Student: The target is the sensor histidine kinase YpdA from Lachnospiraceae, possibly just one domain.

Target sequence: MEWATDTVEIGREMEFVEAYLVLQKYRFGDRLSYDLDVEKKCLNIEIPKLSVVTFVENACIHGIENKTTQGWIFVRIYIEKEDLCIEVEDTGNGMEENEHQKLLDLMRDASIDRLKEKGRVGIINACLRLKMVTDNQVKFALESEKGVGTMVQIRIPYDRK

Starting binder: MKRKSKRERKEEEKRVKKAVEKLKEWLEELAESPEVDPEDIEEFEEFEGRFERLIEEVEERLERRR

The predicted pose of the binder on its target:
Amino acid sequence: MEWATDTVEIGREMEFVEAYLVLQKYRFGDRLSYDLDVEKKCLNIEIPKLSVVTFVENACIHGIENKTTQGWIFVRIYIEKEDLCIEVEDTGNGMEENEHQKLLDLMRDASIDRLKEKGRVGIINACLRLKMVTDNQVKFALESEKGVGTMVQIRIPYDRK
Amino acid sequence: MKRKSKRERKEEEKRVKKAVEKLKEWLEELAESPEVDPEDIEEFEEFEGRFERLIEEVEERLERRR
Repeated sequence: MEWATDTVEIGREMEFVEAYLVLQKYRFGDRLSYDLDVEKKCLNIEIPKLSVVTFVENACIHGIENKTTQGWIFVRIYIEKEDLCIEVEDTGNGMEENEHQKLLDLMRDASIDRLKEKGRVGIINACLRLKMVTDNQVKFALESEKGVGTMVQIRIPYDRK
Repeated sequence: MKRKSKRERKEEEKRVKKAVEKLKEWLEELAESPEVDPEDIEEFEEFEGRFERLIEEVEERLERRR
């Protein structure tokens, strides 16, 4: 990979994600549970650094930190047909419809000009890097419902390049 | 009555300490990555700060438990 974006194997990124969740589990105790499900054939695929941990951090902060009851974070990484799929789901507080739509728009329209929006800089940067390394082929989906949780899906056409 | 045994607490603390070491190592690797865009540098500094604060909180808890 050239100058534009630093990349890492998914397996390495997930080591960082798991270490982060171990620390958060220590902080939150029984209020946080998590499950990481990564298909072995995905482990050597390269993605921009911080592509998964950014969404996991968001799930912890917005989904779990303000809950008084048990919450879950799920990370699933798999190949579906000819796409690499990365899903980060939490059973946290979810979002109101307008906040849901605003975030989805920010993810899809990520750009350097949008980096000035406070509170969402990390997600915007992760989406921008994913757009850059995939030549804008990446697709983002966001599902959220207040009181139920949030799920982010990142879908990237997968081939040998 | 459900209680963590001394052995279970030690195993948890060992796992947490290893996770701290992994995060510190990863943050050092991230700081050494080549960057071409000043906005990326600012993002990484803010990211590093949040994770350093998390690490400090966890280390303080570990020290209070002896």

Tutor: Every structure and outcome here is computed, not measured by experiment.

Student: Binder Glu57 forms a salt bridge with target Arg27, and binder Leu62 touches target Tyr26. Do E57R and L62K leave predicted binding better or worse?

Tutor: Worse. Lys62 still touches target Tyr26, but Arg57 puts a positive charge beside target Arg27, probably turning attraction into repulsion. The starting design remains the parent.

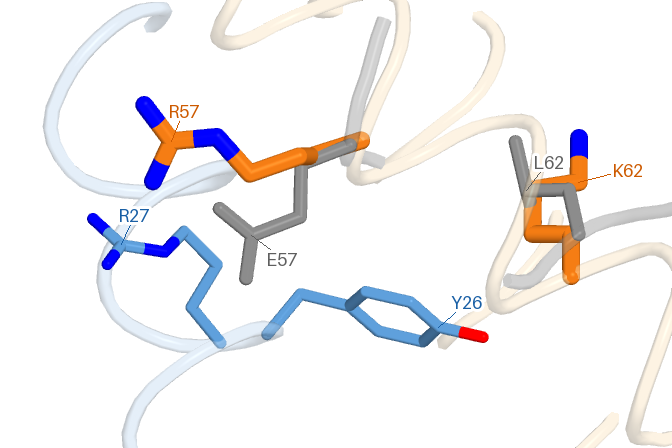
E57R and L62K beside target Tyr26 and Arg27, with old side chains gray, new ones orange and target residues blue. Throughout, dashed lines are the polar contacts of just the one model drawn; the text goes by what most predictions agree on, which may be fewer bonds.

Student: Consider F47L, E57S, V58L and R65G. Phe47 contacts target Phe16, Leu50 and Val53, while Val58 contacts target Leu23 and Tyr26. What is your best estimate for binding?

Tutor: Preserved, by this estimate, so the parent stays. Leu47 keeps only target Leu50, Ser57 loses the salt bridge, and Leu58 adds target Arg27. Losing that bridge seems more tolerable than reversing its charge.

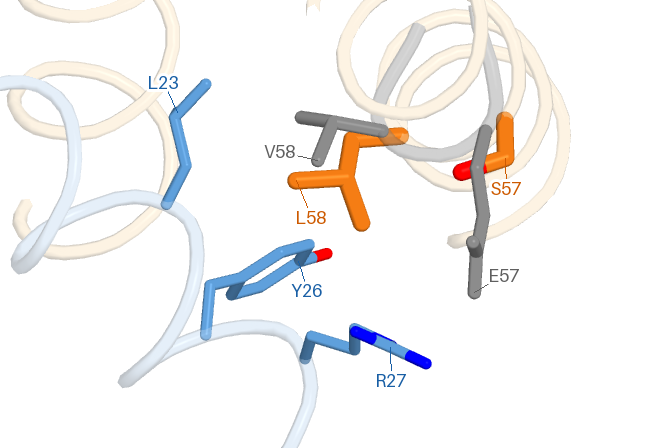
V58L and E57S with target Leu23, Tyr26 and Arg27.

Student: Glu43 hydrogen-bonds to target Asn125 and pairs with target Arg129. Would you expect E12L, E43Y, F47V and L54M to loosen the hold?

Tutor: No, the predicted hold is about unchanged, and the parent stays. Tyr43 gives up the salt bridge but meets target Leu50 and Gly122 and hydrogen-bonds to target Thr54. That may offset Val47's near loss of contact.

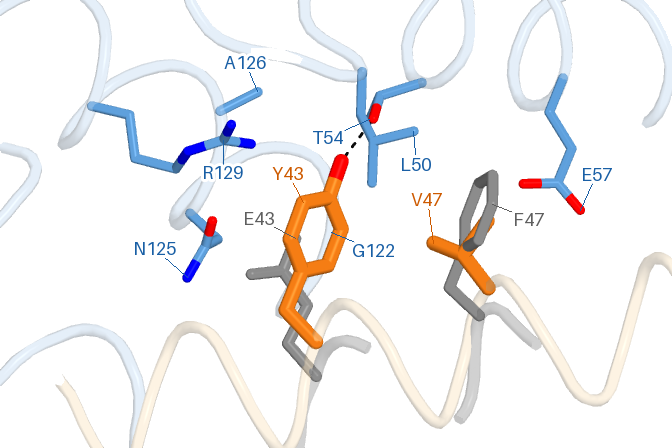
E43Y and F47V with target Leu50, Thr54, Asn125 and Arg129.

Student: Loop residue Val36 rests on target Trp3, and Phe47 on a hydrophobic patch. After V36F, F47K, E57W and V58Y, how well does the binder bind?

Tutor: Far less well, by prediction. Lys47 pairs with target Glu57 but loses target Phe16 and Val53, and Trp57 cannot form a salt bridge. Charge on that oily patch may be costly, though no mutation is isolated.

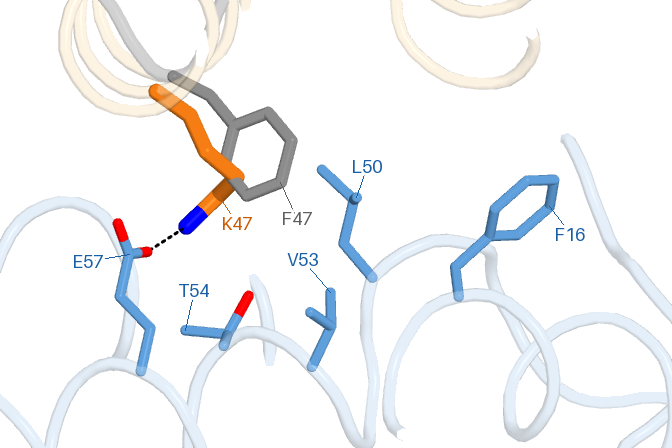
F47K with target Phe16, Leu50, Val53 and Glu57.

Student: Binder Leu23 nestles among target Phe16, Ala19, Tyr20 and Leu23, and Ser33 hydrogen-bonds to target Asp6. Is predicted binding better or worse with R15Y, L23F, S33Q and V58I?

Tutor: Far worse. Gln33 loses the hydrogen bond. Phe23 keeps most of the old contacts, but binder Phe51 loses target Val53, so the larger ring may crowd the helices.

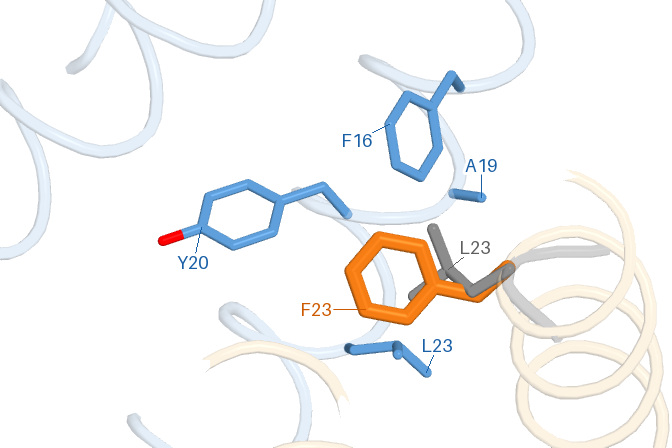
L23F with target Phe16, Ala19, Tyr20 and Leu23.

Student: Val36 touches target Trp3, and Glu39 target Leu115. Do you estimate that V36A and E39Y strengthen, weaken or preserve binding?

Tutor: Preserve it, by this estimate, so neither is kept. Ala36 loses contact while Tyr39 reaches target Trp3, Ile112 and Leu115, perhaps an even trade.

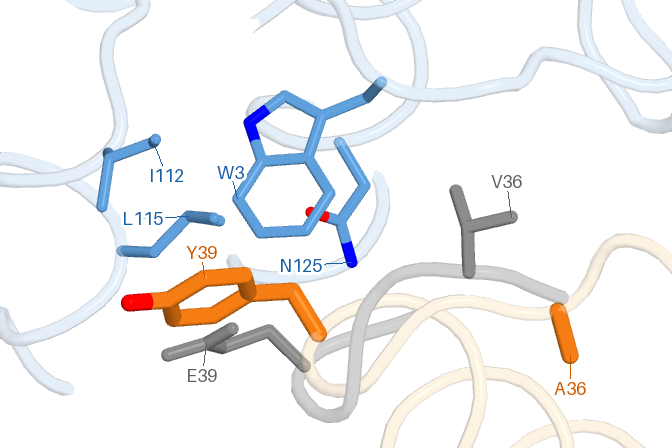
E39Y and V36A with target Trp3, Ile112 and Leu115.

Student: Binder Leu23 sits in its hydrophobic cluster, and Leu30 lies against target Leu50. Would you expect L23N and L30S to loosen the hold?

Tutor: Yes, greatly, in the prediction. Asn23 hydrogen-bonds to the backbone of target Ala19 but loses both target aromatics, and Ser30 leaves target Leu50. One hydrogen bond probably cannot repay that lost packing.

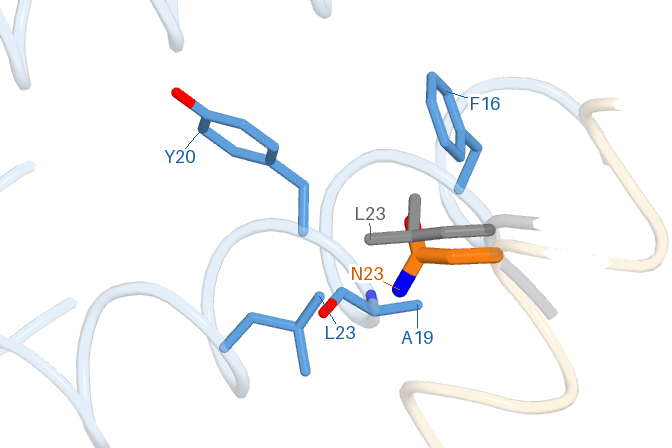
L23N with target Phe16, Ala19, Tyr20 and Leu23.

Student: Phe44 contacts target Leu50, and Val36 target Trp3. How is binding after V36I and F44H?

Tutor: Probably about as good as before, by prediction, and the parent stays. Ile36 makes no lasting contact and His44 only grazes target Leu50, suggesting that neither original contact contributes much.

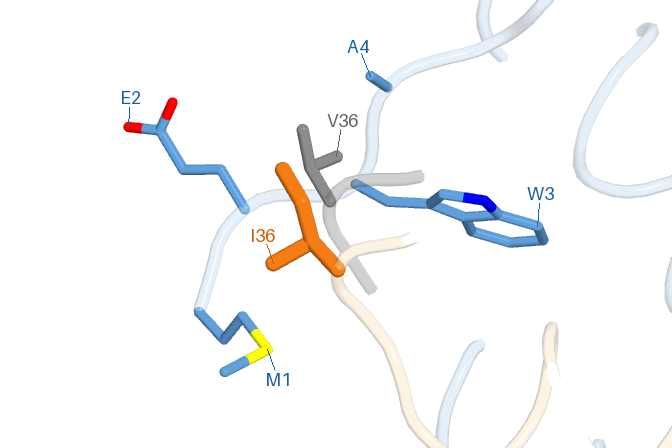
V36I with target Met1, Glu2, Trp3 and Ala4.

Student: Trp26 lies against target Arg12 and Phe16, Glu43 engages target Asn125 and Arg129, and Phe44 touches target Leu50. Is predicted binding better or worse with E25S, W26F, E43D and F44Y?

Tutor: Better, and this variant becomes the parent. Phe26 touches target Phe16 and Leu50, Asp43 retains both partners, and Ser25 makes no steady contact. Tyr44 keeps target Leu50 and adds a hydrogen bond to target Asp6. That hydroxyl plausibly helps, but the credit cannot be divided.

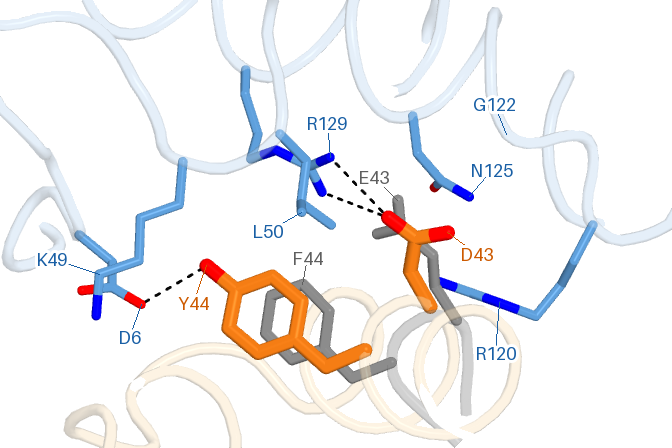
E43D and F44Y with target Asp6, Leu50, Asn125 and Arg129.

Student: In this parent, Arg15 touches target Val22, Val16 touches target Tyr26, and Arg61 hydrogen-bonds to that tyrosine's backbone. What do you estimate for R15E, V16A, E46S and R61L?

Tutor: Weaker binding, by this estimate. Leu61 lies against target Tyr26 and Arg27 without the hydrogen bond. The binder also shifts, and its Asp40 loses a salt bridge to target Arg129, so the cost may be spread out.

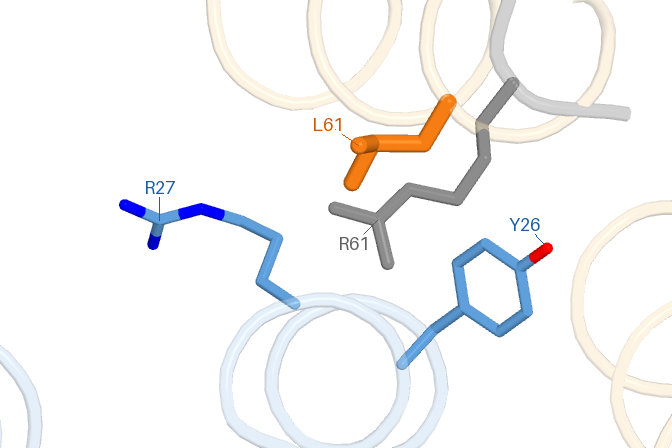
R61L with target Tyr26 and Arg27.

Student: Arg50 forms a salt bridge with target Glu57, and Arg61 bonds to the target backbone. Would you expect R50N and R61K to loosen the hold?

Tutor: Yes, the modelled hold loosens. Lys61 keeps the backbone bond, whereas Asn50 offers target Glu57 only a neutral hydrogen bond. The lost charge pairing is the likelier cause.

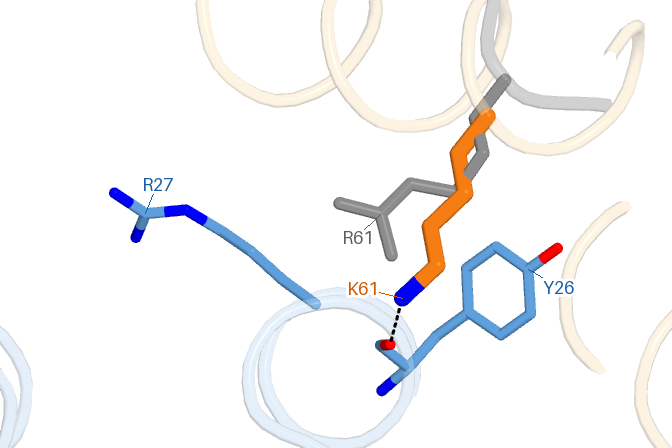
R61K with target Tyr26 and Arg27.

Student: Asp43 pairs with target Arg129, and Tyr44 bonds to target Asp6. After A19V, D43N, Y44R and L62W, how well does it bind?

Tutor: Far less well, by prediction. Asn43 loses target Asn125 and Arg129, Arg44 only brushes target Asp6, and Trp62 has little contact. Losing two neighboring polar anchors together probably hurts.

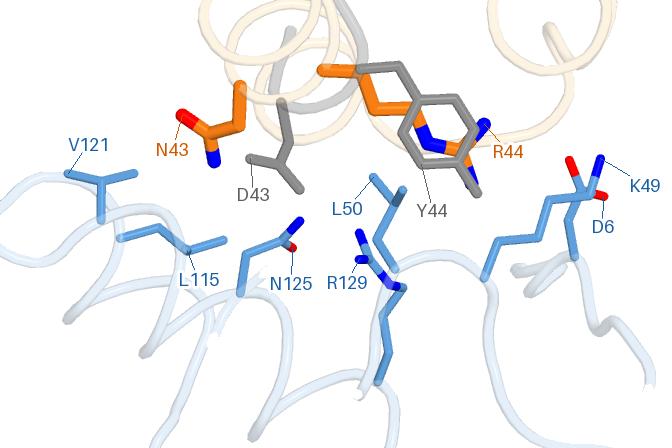
D43N and Y44R with target Asp6, Leu50, Asn125 and Arg129.

Student: Binder Leu23 now contacts target Ala19, Tyr20 and Leu23, while Glu39 pairs with target Arg120. Is predicted binding better or worse with E12M, L23T, V36T and E39K?

Tutor: Neither; it looks about equal, so the parent stays. Thr23 touches target Phe16, and binder Ala19 reaches target Leu23, suggesting that a compact side chain fits at 23. Lys39 loses its salt bridge and approaches the positive target Arg129, with no evident net penalty.

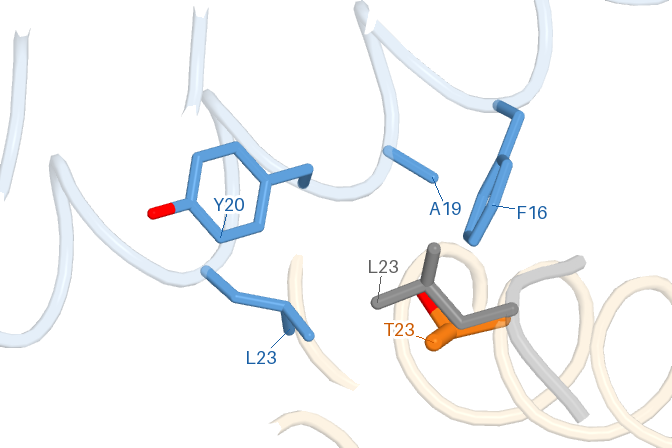
L23T with target Phe16, Ala19, Tyr20 and Leu23.

Student: Leu54 contacts target Tyr20, Leu23 and Arg27, with Val58 alongside on target Leu23, Tyr26 and Arg27. What is your estimate for L54D and V58W?

Tutor: Much weaker binding, by this estimate. Asp54 gains a hydrogen bond to target Gln24 and a salt bridge to target Arg27, but abandons the hydrophobic contacts. Those probably matter more, and bulky Trp58, which loses target Arg27, may add strain.

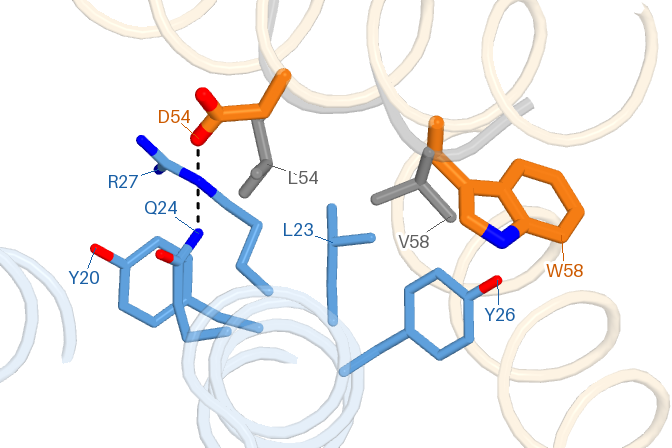
L54D and V58W with target Tyr20, Leu23, Gln24, Tyr26 and Arg27.

Student: Lys22 grazes target Ala19, and Arg61 bonds to the backbone of target Tyr26. Would you expect K22L and R61E to loosen the hold?

Tutor: No, the predicted hold is about the same, and neither is kept. Leu22 settles against target Ala19. Glu61 loses the backbone bond, but binder Arg65 takes it over, which may compensate.

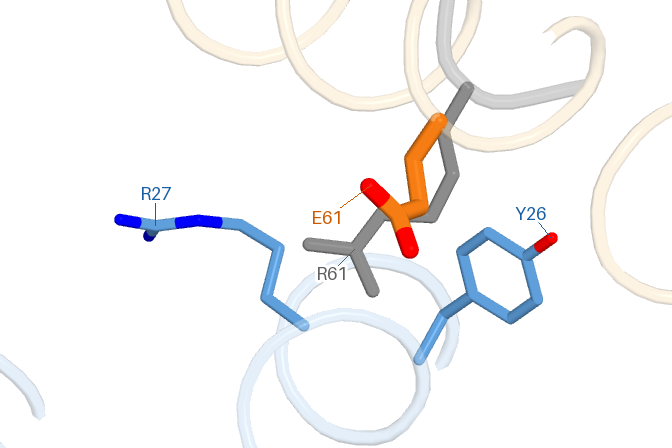
R61E with target Tyr26 and Arg27.

Student: Binder Leu23 faces the target's helix around Tyr20, and loop residue Asp37 touches target Trp3. How is binding after L23H and D37G?

Tutor: Far poorer, by prediction. His23 touches target Phe16, Ala19, Tyr20 and Leu23, so contact alone doesn't explain it. A polar ring may fit that oily site badly, and Gly37, nearly clear of target Trp3, may slacken the loop.

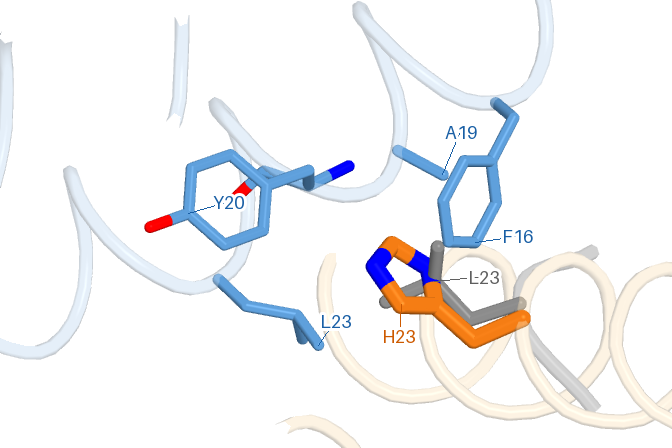
L23H with target Phe16, Ala19, Tyr20 and Leu23.

Student: Arg15 touches target Val22, while Tyr44 engages target Asp6 and Leu50. Do R15F and Y44L leave predicted binding better or worse?

Tutor: Worse. Phe15 keeps its contact, but Leu44 loses both partners, and binder Asp43 loses its salt bridge to target Arg129. This fits a useful role for tyrosine at 44.

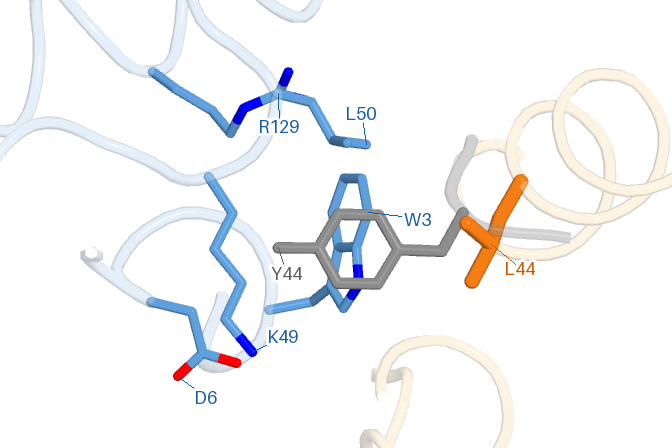
Y44L with target Asp6, Leu50 and Arg129.

Student: Phe26 lies against target Phe16 and Leu50, and Val36 only skims target Trp3. What do you estimate for F26Y and V36Y?

Tutor: Weaker binding, by this estimate. Tyr26 on the binder hydrogen-bonds to target Glu13 but leaves target Leu50, and Tyr36 gains nothing. Binder Asp40 and Asp43 both lose their bridges to target Arg129, probably outweighing the new bond.

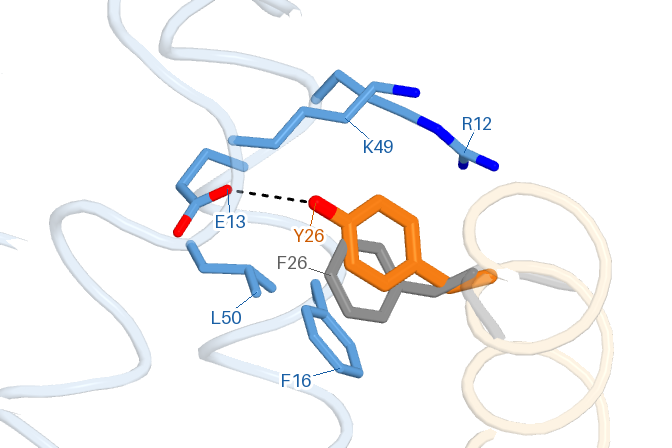
F26Y with target Glu13, Phe16 and Leu50.

Student: Binder Leu23 contacts target Ala19, Tyr20 and Leu23, and Phe51 contacts target Tyr20 and Val53. Would you expect L23A and F51N to loosen the hold?

Tutor: No, the predicted hold tightens, and both are kept. Ala23 and Asn51 each touch target Phe16, and Asn51 hydrogen-bonds to target Glu57. Binder Ala19, Phe26 and Phe47 also gain contacts. Trimming two neighboring side chains may let the helices seat more snugly, though neither mutation appears alone.

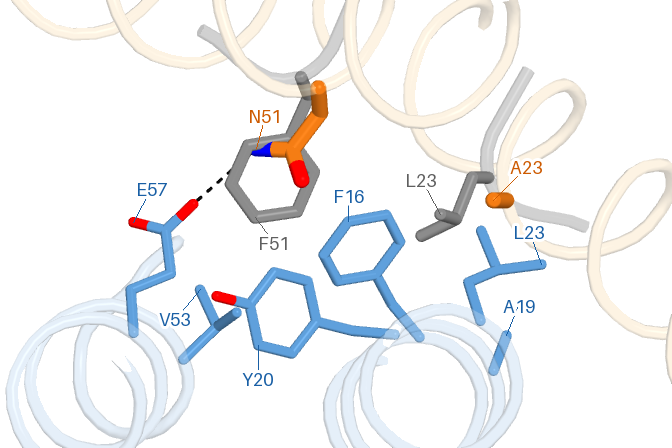
L23A and F51N with target Phe16, Tyr20, Val53 and Glu57.

Student: Which design is best overall?

Tutor: That variant, which carries L23A, E25S, W26F, E43D, F44Y and F51N. It is predicted to bind better than the start, with a confidently modelled interface.

Final binder: MKRKSKRERKEEEKRVKKAVEKAKSFLEELAESPEVDPEDIEDYEEFEGRNERLIEEVEERLERRR

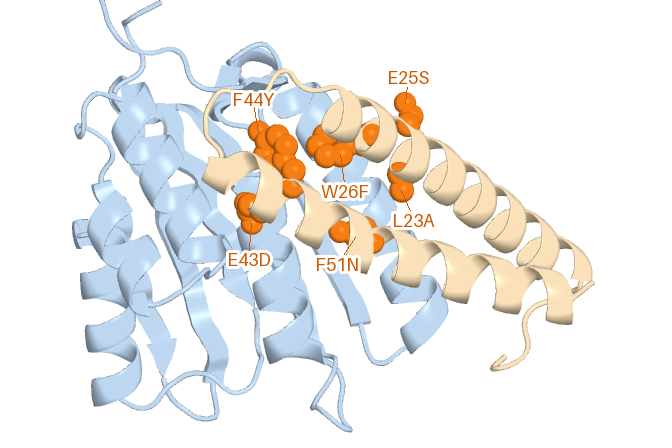
The final complex, target pale blue and binder pale orange, with side chains that differ from the start as orange spheres.

Student: What does this target want from a binder?

Tutor: The predictions favor hydrophobic coverage ringed by matched polar partners, though every variant combines mutations, so individual preferences are inferred. Binder Phe26, Leu30 and Phe47 cover the patch around target Phe16 and Leu50, while Leu54 and Val58 cover the one around target Leu23. Between them, the best design has a small alanine at 23, paired with asparagine at 51.

Around the edge, the predictions favor binder Tyr44 facing target Asp6, acids at 40 and 43 facing target Arg129, and Arg50 facing target Glu57. Binder Glu57 suits target Arg27 but appears replaceable, and position 36 seems to contribute little.

They disfavor variants with rings or asparagine at 23, large aromatics at 58, charges at 47 or 54, or arginine at 57. A new hydrogen bond or salt bridge is no guarantee of better predicted binding when it costs packing or existing charge pairs.